Student: The target is a UTRA domain-containing protein from Streptomyces: MNSRPEGGHRERQEVPAPGEVAALLGLHAEESVVVRRRIIQLDGEPCELTDTYYPPSIARGTRLAEKGKIPGGAVTLLAELGYVGARVREDVTAGMPSDEERDALRMGAVEPVLRLSRVTLDGEDKPIQVDVMVMPAHRQRLRYEIRIG

The starting design is a 91-residue minibinder: GKRRLTLPVKLRVTKQDDGSFDVKIEVDDKALEDFFAALDDAAKSDPEKAPDEELARAAFQMAIVSAVKLAKEYGADSLEANTTVSVEVDS

Backbone model:
Amino acid sequence: MNSRPEGGHRERQEVPAPGEVAALLGLHAEESVVVRRRIIQLDGEPCELTDTYYPPSIARGTRLAEKGKIPGGAVTLLAELGYVGARVREDVTAGMPSDEERDALRMGAVEPVLRLSRVTLDGEDKPIQVDVMVMPAHRQRLRYEIRIG
Amino acid sequence: GKRRLTLPVKLRVTKQDDGSFDVKIEVDDKALEDFFAALDDAAKSDPEKAPDEELARAAFQMAIVSAVKLAKEYGADSLEANTTVSVEVDS
């Protein structure tokens, strides 16, 4: 996985696909993918890494492959290009961060993360994007209520 | 190496008339039973380093929140997510 760029808002738009991403998108290992990376900040501290990967066949030559905000959002742009998500498959893993993730999130050595990998599939079950989201497991709290009975 | 304790879950998110979201969770009873039994076994084997129920619960919460956020992002009346919840353990 290429490291996330910091500062200056420069980012690489095409990178060799990480192994998991290549598998989920049905690409050969190290095949090129378009990536949009974000580090979410809360009070000046990183709290979430979010990487979105698109097949080059979909993204190359479009605003998905350009840095900067996408007016109307990426989902709308994909739909305008003819790519509409119909369902997702997700893996949500609780575990320890990679060294790269730990560094980017400025985490201590023993802090676990929640990692979500999502592949979005169109109506013909063809992958159109992969999202990878990573956050420290115990710096965020989800509160909910469940009715029993 | 590390191994994963896994639990397949299907989430079906439906937008309600009042703007809230209903989330239906479908999970196989045997898979659920096996998942928590394995989590408990791991905790007994290494109580200080083993994942616990709190971490598994956090992963479930993220799956639910993720599905709702996606339904909102798509502006969808309904969304189906086929999700695998995993907890890594040392092996």
């Amino acid at each position: 996985m290429n490291s996330r760029p910091e500062g200056g808002h420069r980012e690489r738009q095409e990178v060799p696909a990480p192994g998991e991403v290549a598998a989920l998108l049905g690409l050969h290992a190290e095949e090129s993918v378009v990536v949009r990376r974000r580090i979410i900040q809360l009070d000046g501290e990183p709290c979430e890494l979010t990487d979105t990967y698109y097949p080059p066949s979909i993204a190359r030559g479009t605003r998905l492959a350009e840095k900067g905000k996408i007016p109307g959002g990426a989902v709308t742009l994909l739909a305008e290009l003819g790519y509409v998500g119909a369902r997702v498959r997700e893996d949500v893993t609780a575990g320890m961060p990679s060294d790269e993730e730990r560094d980017a999130l400025r985490m201590g050595a023993v802090e676990p993360v929640l990692r979500l990998s999502r592949v979005t599939l169109d109506g013909e079950d063809k992958p159109i994007q992969v999202d990878v989201m990573v956050m420290p497991a115990h710096r965020q709290r989800l509160r909910y209520e469940i009715r029993i009975g | 190496g590390k191994r994963r304790l896994t639990l397949p879950v299907k989430l079906r998110v439906t937008k309600q008339d009042d703007g809230s979201f209903d989330v239906k969770i479908e999970v196989d009873d045997k898979a659920l039973e096996d998942f928590f039994a394995a989590l408990d076994d791991a905790a007994k084997s290494d109580p200080e380093k083993a994942p616990d129920e709190e971490l598994a619960r956090a992963a479930f919460q993220m799956a639910i929140v993720s599905a709702v956020k996606l339904a909102k992002e798509y502006g969808a009346d309904s969304l189906e997510a086929n999700t695998t919840v995993s907890v890594e353990v040392d092996s």

Where do they meet?

Tutor: The binder's third strand pairs with the target strand running from V88 to A94. Its second helix covers target V92, L114, L116 and M135 and reaches toward V75. All structures and outcomes here are computed, with no experimental confirmation. Each variant is built on, and compared with, the best design so far.

Student: Binder R4 grazes target T93, and binder Y74 rests on target V75 and G85. Does R4->T + Y74->S make the binder stickier?

Tutor: No, it is predicted to be far less sticky, with no reliable docking. Losing the ring probably matters, though both swaps could contribute.

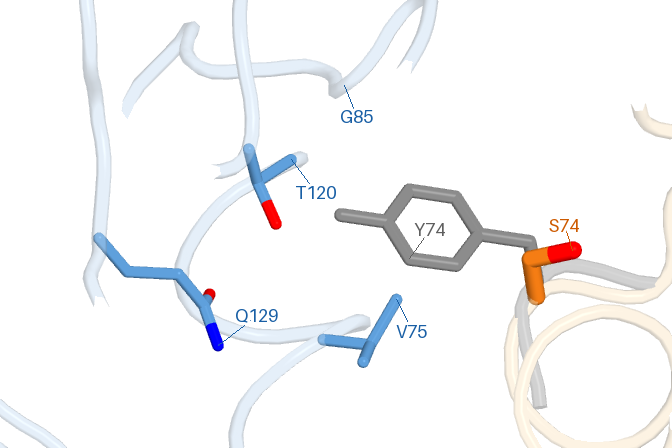
Y74->S near target V75 and G85, with the old side chain gray, the new one orange and target residues blue. Throughout, dashed lines are the polar contacts of just the one model drawn; the discussion ignores those that don't recur across predictions.

Student: Binder L70 lies against target V88 and R118. Is binding lost with R4->Y + L70->N?

Tutor: Yes, predicted binding declines. Y4 leans on target T93, and N70 hydrogen-bonds to target E90 and R118 but leaves V88. The polar bonds may not repay the lost hydrophobic contact.

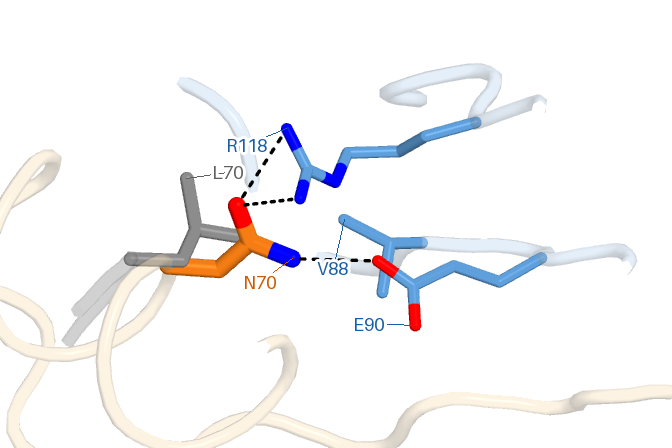
L70->N beside target V88, E90 and R118.

Student: In the helix, A58 touches target L114, and M62 covers target V92, L114, L116 and M135. Suppose we introduce A58->E + M62->L?

Tutor: Binding would likely improve, so both carry forward. E58 adds hydrogen bonds to target H138, while L62 keeps methionine's partners. Either the longer reach or the less flexible hydrophobic filler could help.

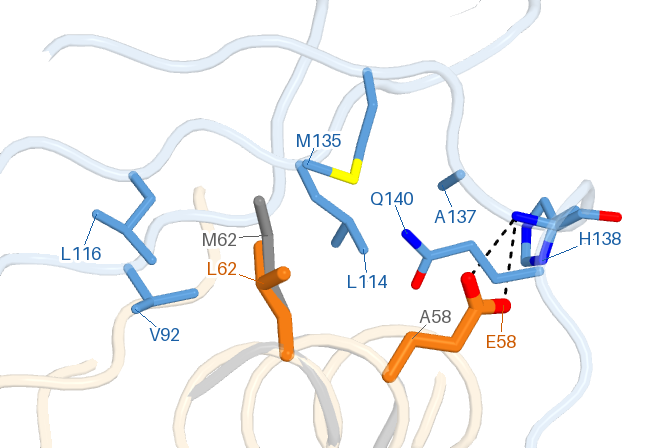
A58->E + M62->L among target V92, L114, L116, M135 and H138.

Student: Binder D29 has no lasting target contact, and Q61 touches target Y144. I claim D29->E + Q61->E impairs recognition. True?

Tutor: Not true; predicted recognition improves, and both stay. E61 meets target L142 and hydrogen-bonds to its backbone, while E29 remains off the interface. That suggests E61 matters more, though it isn't tried alone.

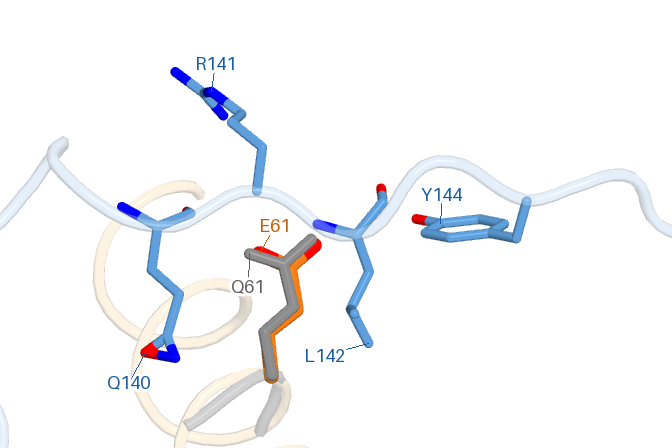
Q61->E near target R141, L142 and Y144.

Student: Binder A63 skims target E90 and V92, and Y74 still rests on target V75 and G85. With A63->F + Y74->I, would binding remain the same?

Tutor: No, it is expected to fall sharply, and no convincing complex emerges. Phenylalanine may crowd the target strand, or isoleucine may substitute poorly for a flat ring.

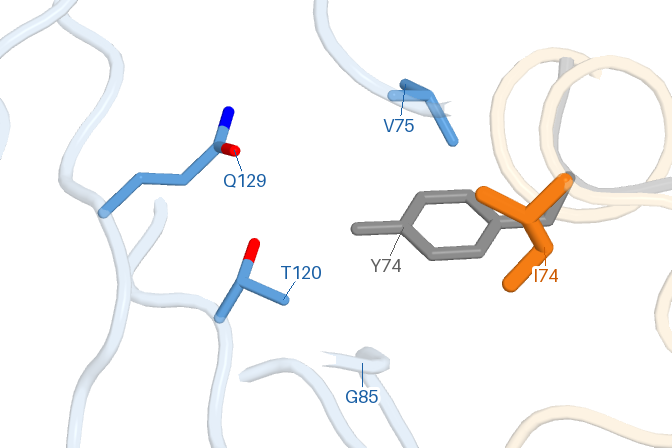
Y74->I near target V75, G85 and T120.

Student: V85, on the binder's pairing strand, only brushes target V92. Is V85->Y deleterious?

Tutor: Yes, strongly so in the prediction. Tyrosine gains no contact, while binder L62 leaves target V92 and binder S86 loses its backbone bond to target A94. The bulk probably disturbs the pairing.

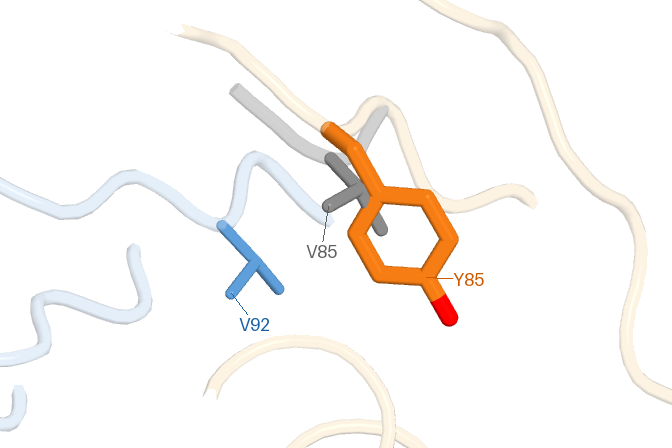
V85->Y beside target V92.

Student: Binder E80 and E88 make backbone bonds to target V88 and A94 respectively, and E88 also touches target T93 and G95. Does E80->D + E88->R make it stickier?

Tutor: No, less sticky, as modelled. The backbone bonds survive, but R88 leaves target G95, and a salt bridge from binder E54 to target R141 disappears. The charge reversal may be unfavorable.

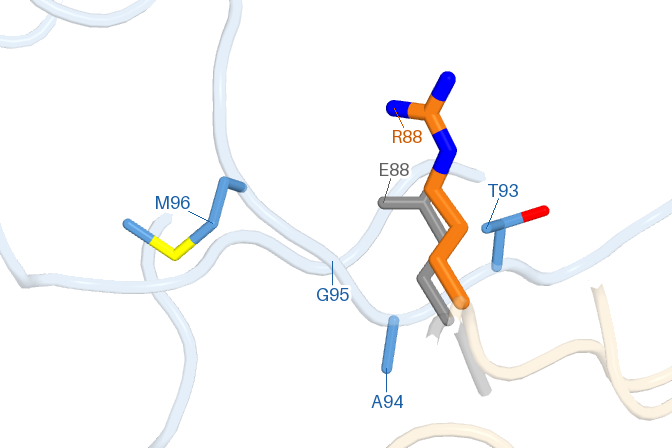
E88->R near target T93, A94 and G95.

Student: Binder T83 lies against target E90 and hydrogen-bonds to it. Is binding lost with T83->Q?

Tutor: Yes, computed binding declines. Q83 makes the same contacts, so they don't explain it. Perhaps threonine's branched side chain supports the strand better.

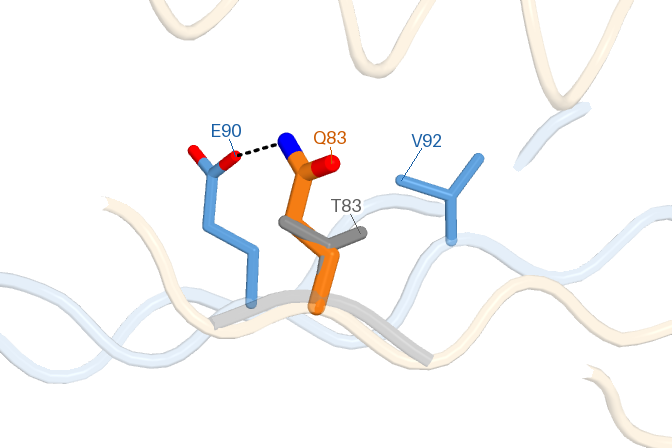
T83->Q beside target E90 and V92.

Student: Binder R4 and E88 both reach target T93. What would happen with R4->N + E88->T?

Tutor: Binding would probably weaken. N4 loses touch with the target, and T88 keeps only the backbone bond to target A94. Shorter side chains seem to leave this end of the strand uncovered.

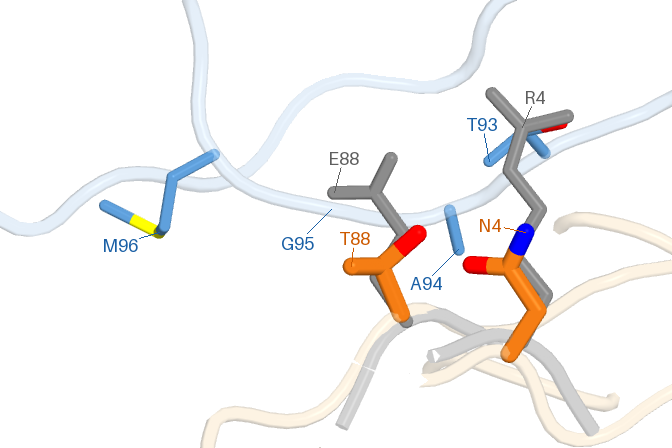
R4->N + E88->T near target T93, A94 and G95.

Student: Binder L62 covers the hydrophobic patch, and S86 pairs with target V92 and A94 while touching T93. L62->P + S86->V would impair recognition: true?

Tutor: True, predicted recognition is severely impaired, with no dependable binding mode. Proline inside a helix breaks its hydrogen bonding, making it the likelier cause.

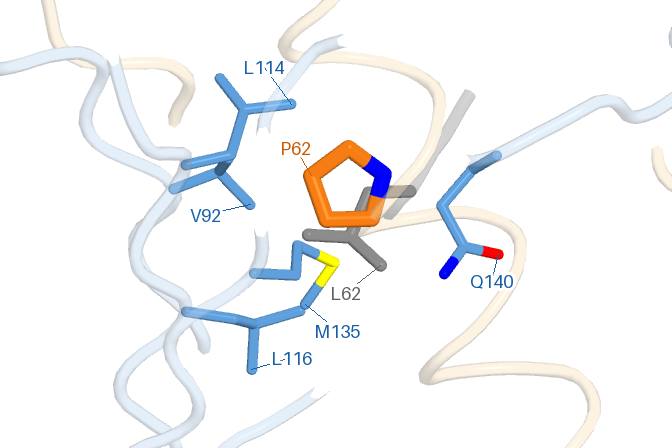
L62->P against target V92, L114, L116 and M135.

Student: Binder L70 touches target V88 and R118, and N82 makes backbone bonds to target V88 and E90. If L70->V + N82->P were the only difference, would binding hold steady?

Tutor: No, it is predicted to increase, and both are kept. V70 retains target R118, P82 retains the bond to target E90, and binder T84 gains one to target D91. Proline may stiffen the strand usefully, despite losing the V88 bond. E61's bond to target L142 also goes, so it appears dispensable.

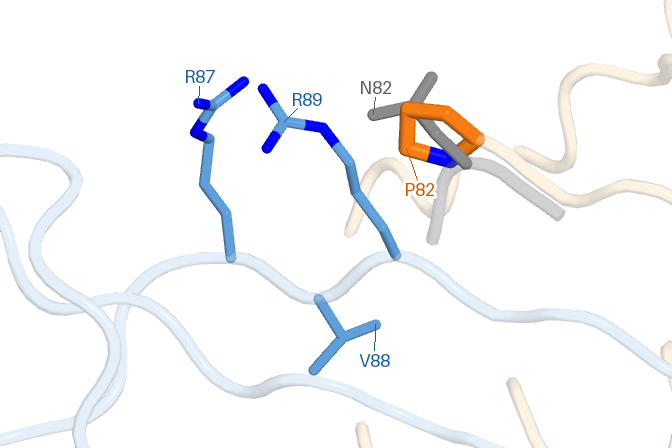
N82->P beside target R87, V88 and R89.

Student: Binder V87 has only a faint contact with target A94. Is V87->W deleterious?

Tutor: Yes, the predicted loss is large. Tryptophan settles on A94, but binder T84 loses its bond to target D91 and binder E88 leaves target G95. The big ring probably shifts the strand.

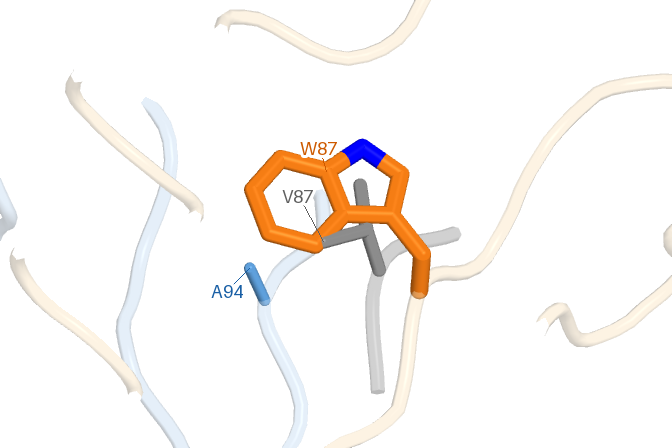
V87->W beside target A94.

Student: Binder A81 just reaches target V88. Does A81->Y make it stickier?

Tutor: No, it is modelled as less sticky. Y81 touches target V88 and E90 and hydrogen-bonds to E90, so the contacts don't account for the decline. The ring may be too large to fit comfortably.

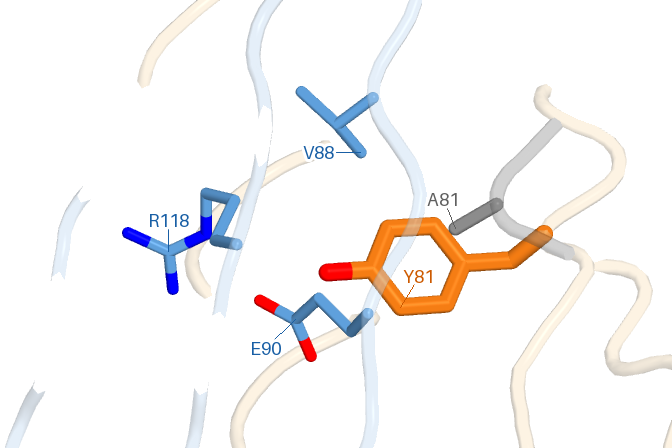
A81->Y near target V88, E90 and R118.

Student: V65, in the binder's helix, grazes target L142. Is binding lost with V65->Q?

Tutor: No, the prediction shows a gain, and Q65 stays. It still only grazes L142, but the backbone of binder A67 bonds to target E90, and binder V70 and Y74 reach target V88 and V84 respectively. Other contacts fade, so the helix may be resettling. Glutamine also suits helices better than valine does.

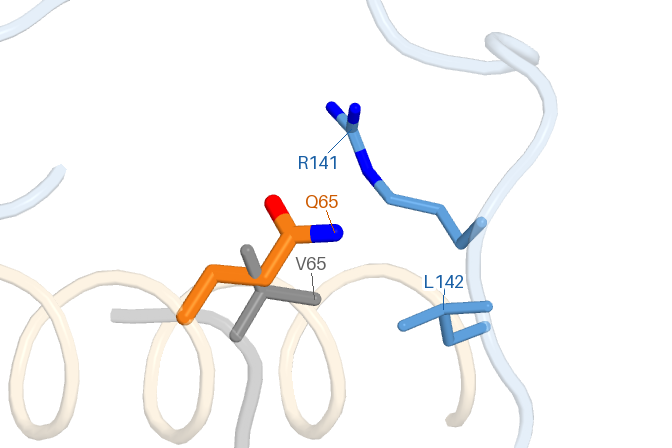
V65->Q near target R141 and L142.

Student: I25, on the binder's second strand, brushes target I146 and R147. Suppose we introduce I25->V?

Tutor: Probably little change in binding, so I25 remains. Valine loses those faint contacts, which suggests they contribute little.

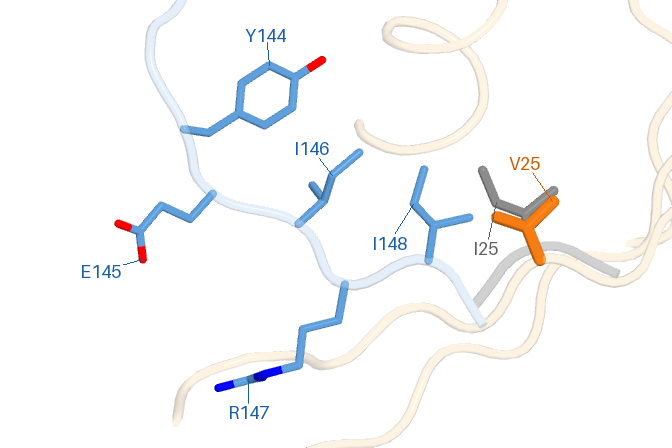
I25->V near target I146 and R147.

Student: Binder K24 skims target R147. Y74 now touches target V75, V84, G85 and I128 and hydrogen-bonds to Q129. K24->E + Y74->F would impair recognition: true?

Tutor: Not true; predicted recognition stays steady, and neither swap is adopted. E24 makes no lasting contact. F74 loses the hydrogen bond but keeps the packing and adds target T120, so the ring seems to matter more than the hydroxyl.

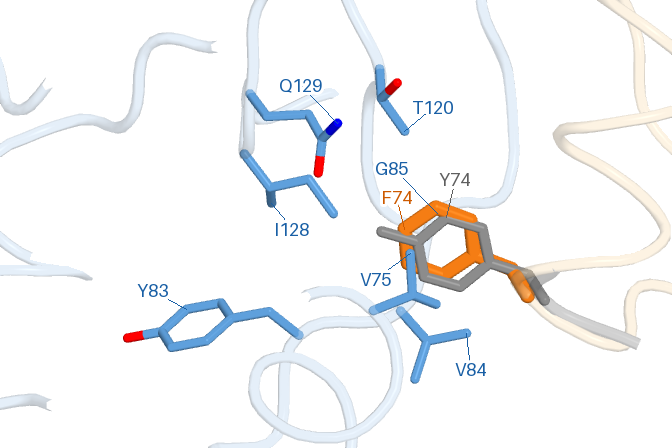
Y74->F among target V75, V84, G85, T120, I128 and Q129.

Student: Binder A63 sits close to target E90 and V92, and S86 touches target T93 from the paired strand. Would binding remain the same with A63->L + S86->G?

Tutor: No, computed binding drops steeply. L63 presses on target V92, while G86 keeps its backbone bonds but leaves T93. Leucine may crowd the interface, as suspected for phenylalanine, or glycine may loosen the strand.

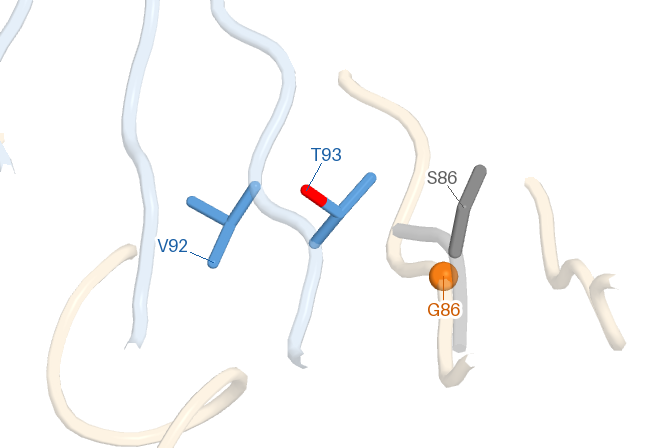
S86->G beside target V92 and T93.

Student: Binder S66 hydrogen-bonds to target E90 and R118, and A67's backbone bonds to E90. Is S66->V + A67->R deleterious?

Tutor: Yes, it is predicted to be highly deleterious, leaving the binder without a clear placement. Valine cannot replace serine's hydroxyl, and arginine may be too bulky here or repelled by target R118.

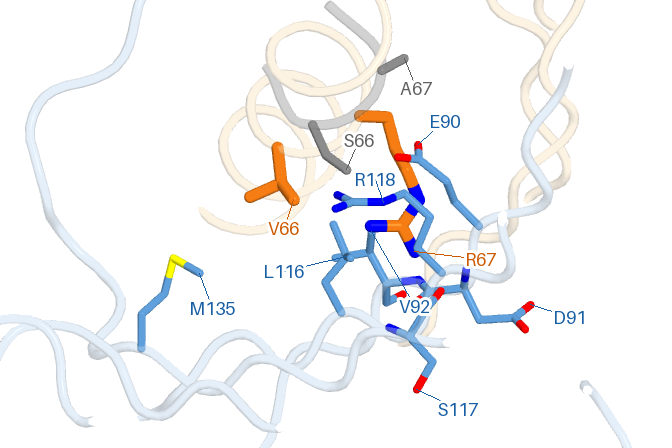
S66->V + A67->R, laid onto the earlier design's pose, near target E90, V92 and R118.

Student: Binder E58 touches and hydrogen-bonds to target H138, and A81 just reaches target V88. Does E58->L + A81->V make it stickier?

Tutor: Yes, stickier by prediction, and both are kept. L58 lies against target A137 and H138, and V81 against target V88 and E90. Packing apparently can replace the hydrogen bonds at 58, and valine may fit where tyrosine is too large, though their shares can't be separated.

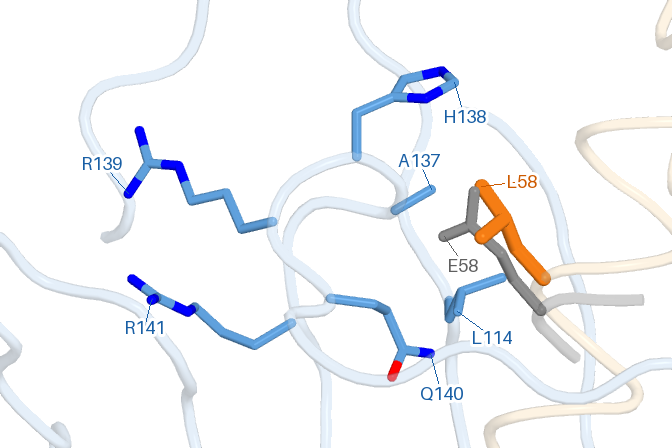
E58->L near target L114, A137 and H138.

Student: Which design is best overall?

Tutor: That one, which is predicted to bind far better than the start and has a confidently modelled interface. It carries D29->E + A58->L + Q61->E + M62->L + V65->Q + L70->V + A81->V + N82->P.

Its sequence is: GKRRLTLPVKLRVTKQDDGSFDVKIEVDEKALEDFFAALDDAAKSDPEKAPDEELARLAFELAIQSAVKVAKEYGADSLEVPTTVSVEVDS

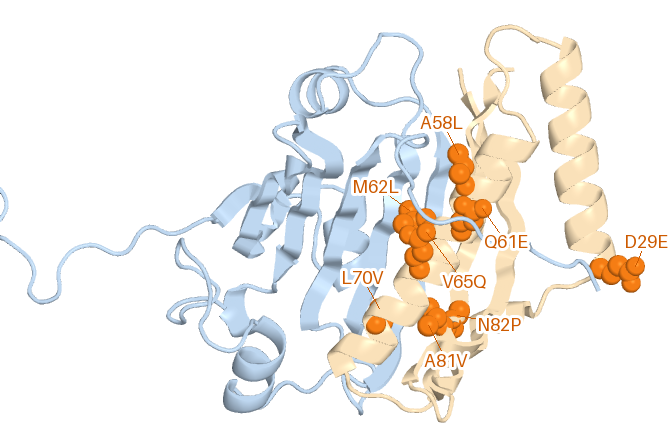
The final complex, with the target pale blue, the binder pale orange and side chains that differ from the start as orange spheres.

Student: What does this target want from a binder?

Tutor: The predictions favor an undisturbed strand pairing, with binder P82, T84, S86 and E88 bonded to the backbone of target E90, V92 and A94. Along that binder strand they favor compact side chains, such as valine at 81, 85 and 87 and threonine at 83, with glutamate retained at 88.

On the binder's helix, they favor leucines at 55, 58 and 62 to cover target P112, A137, L114, L116 and M135. They also favor glutamine at 65, a small hydroxyl at 66 for target E90 and R118, a modest hydrophobic residue at 70, and an aromatic ring at 74 against target V75 and G85.

They argue against large rings at binder 81, 85 and 87. Less firmly, because those swaps come in pairs, they argue against enlarging 63 or 67, putting proline at 62, or replacing S86. An added contact is not enough, since several variants gain one and still lose predicted binding.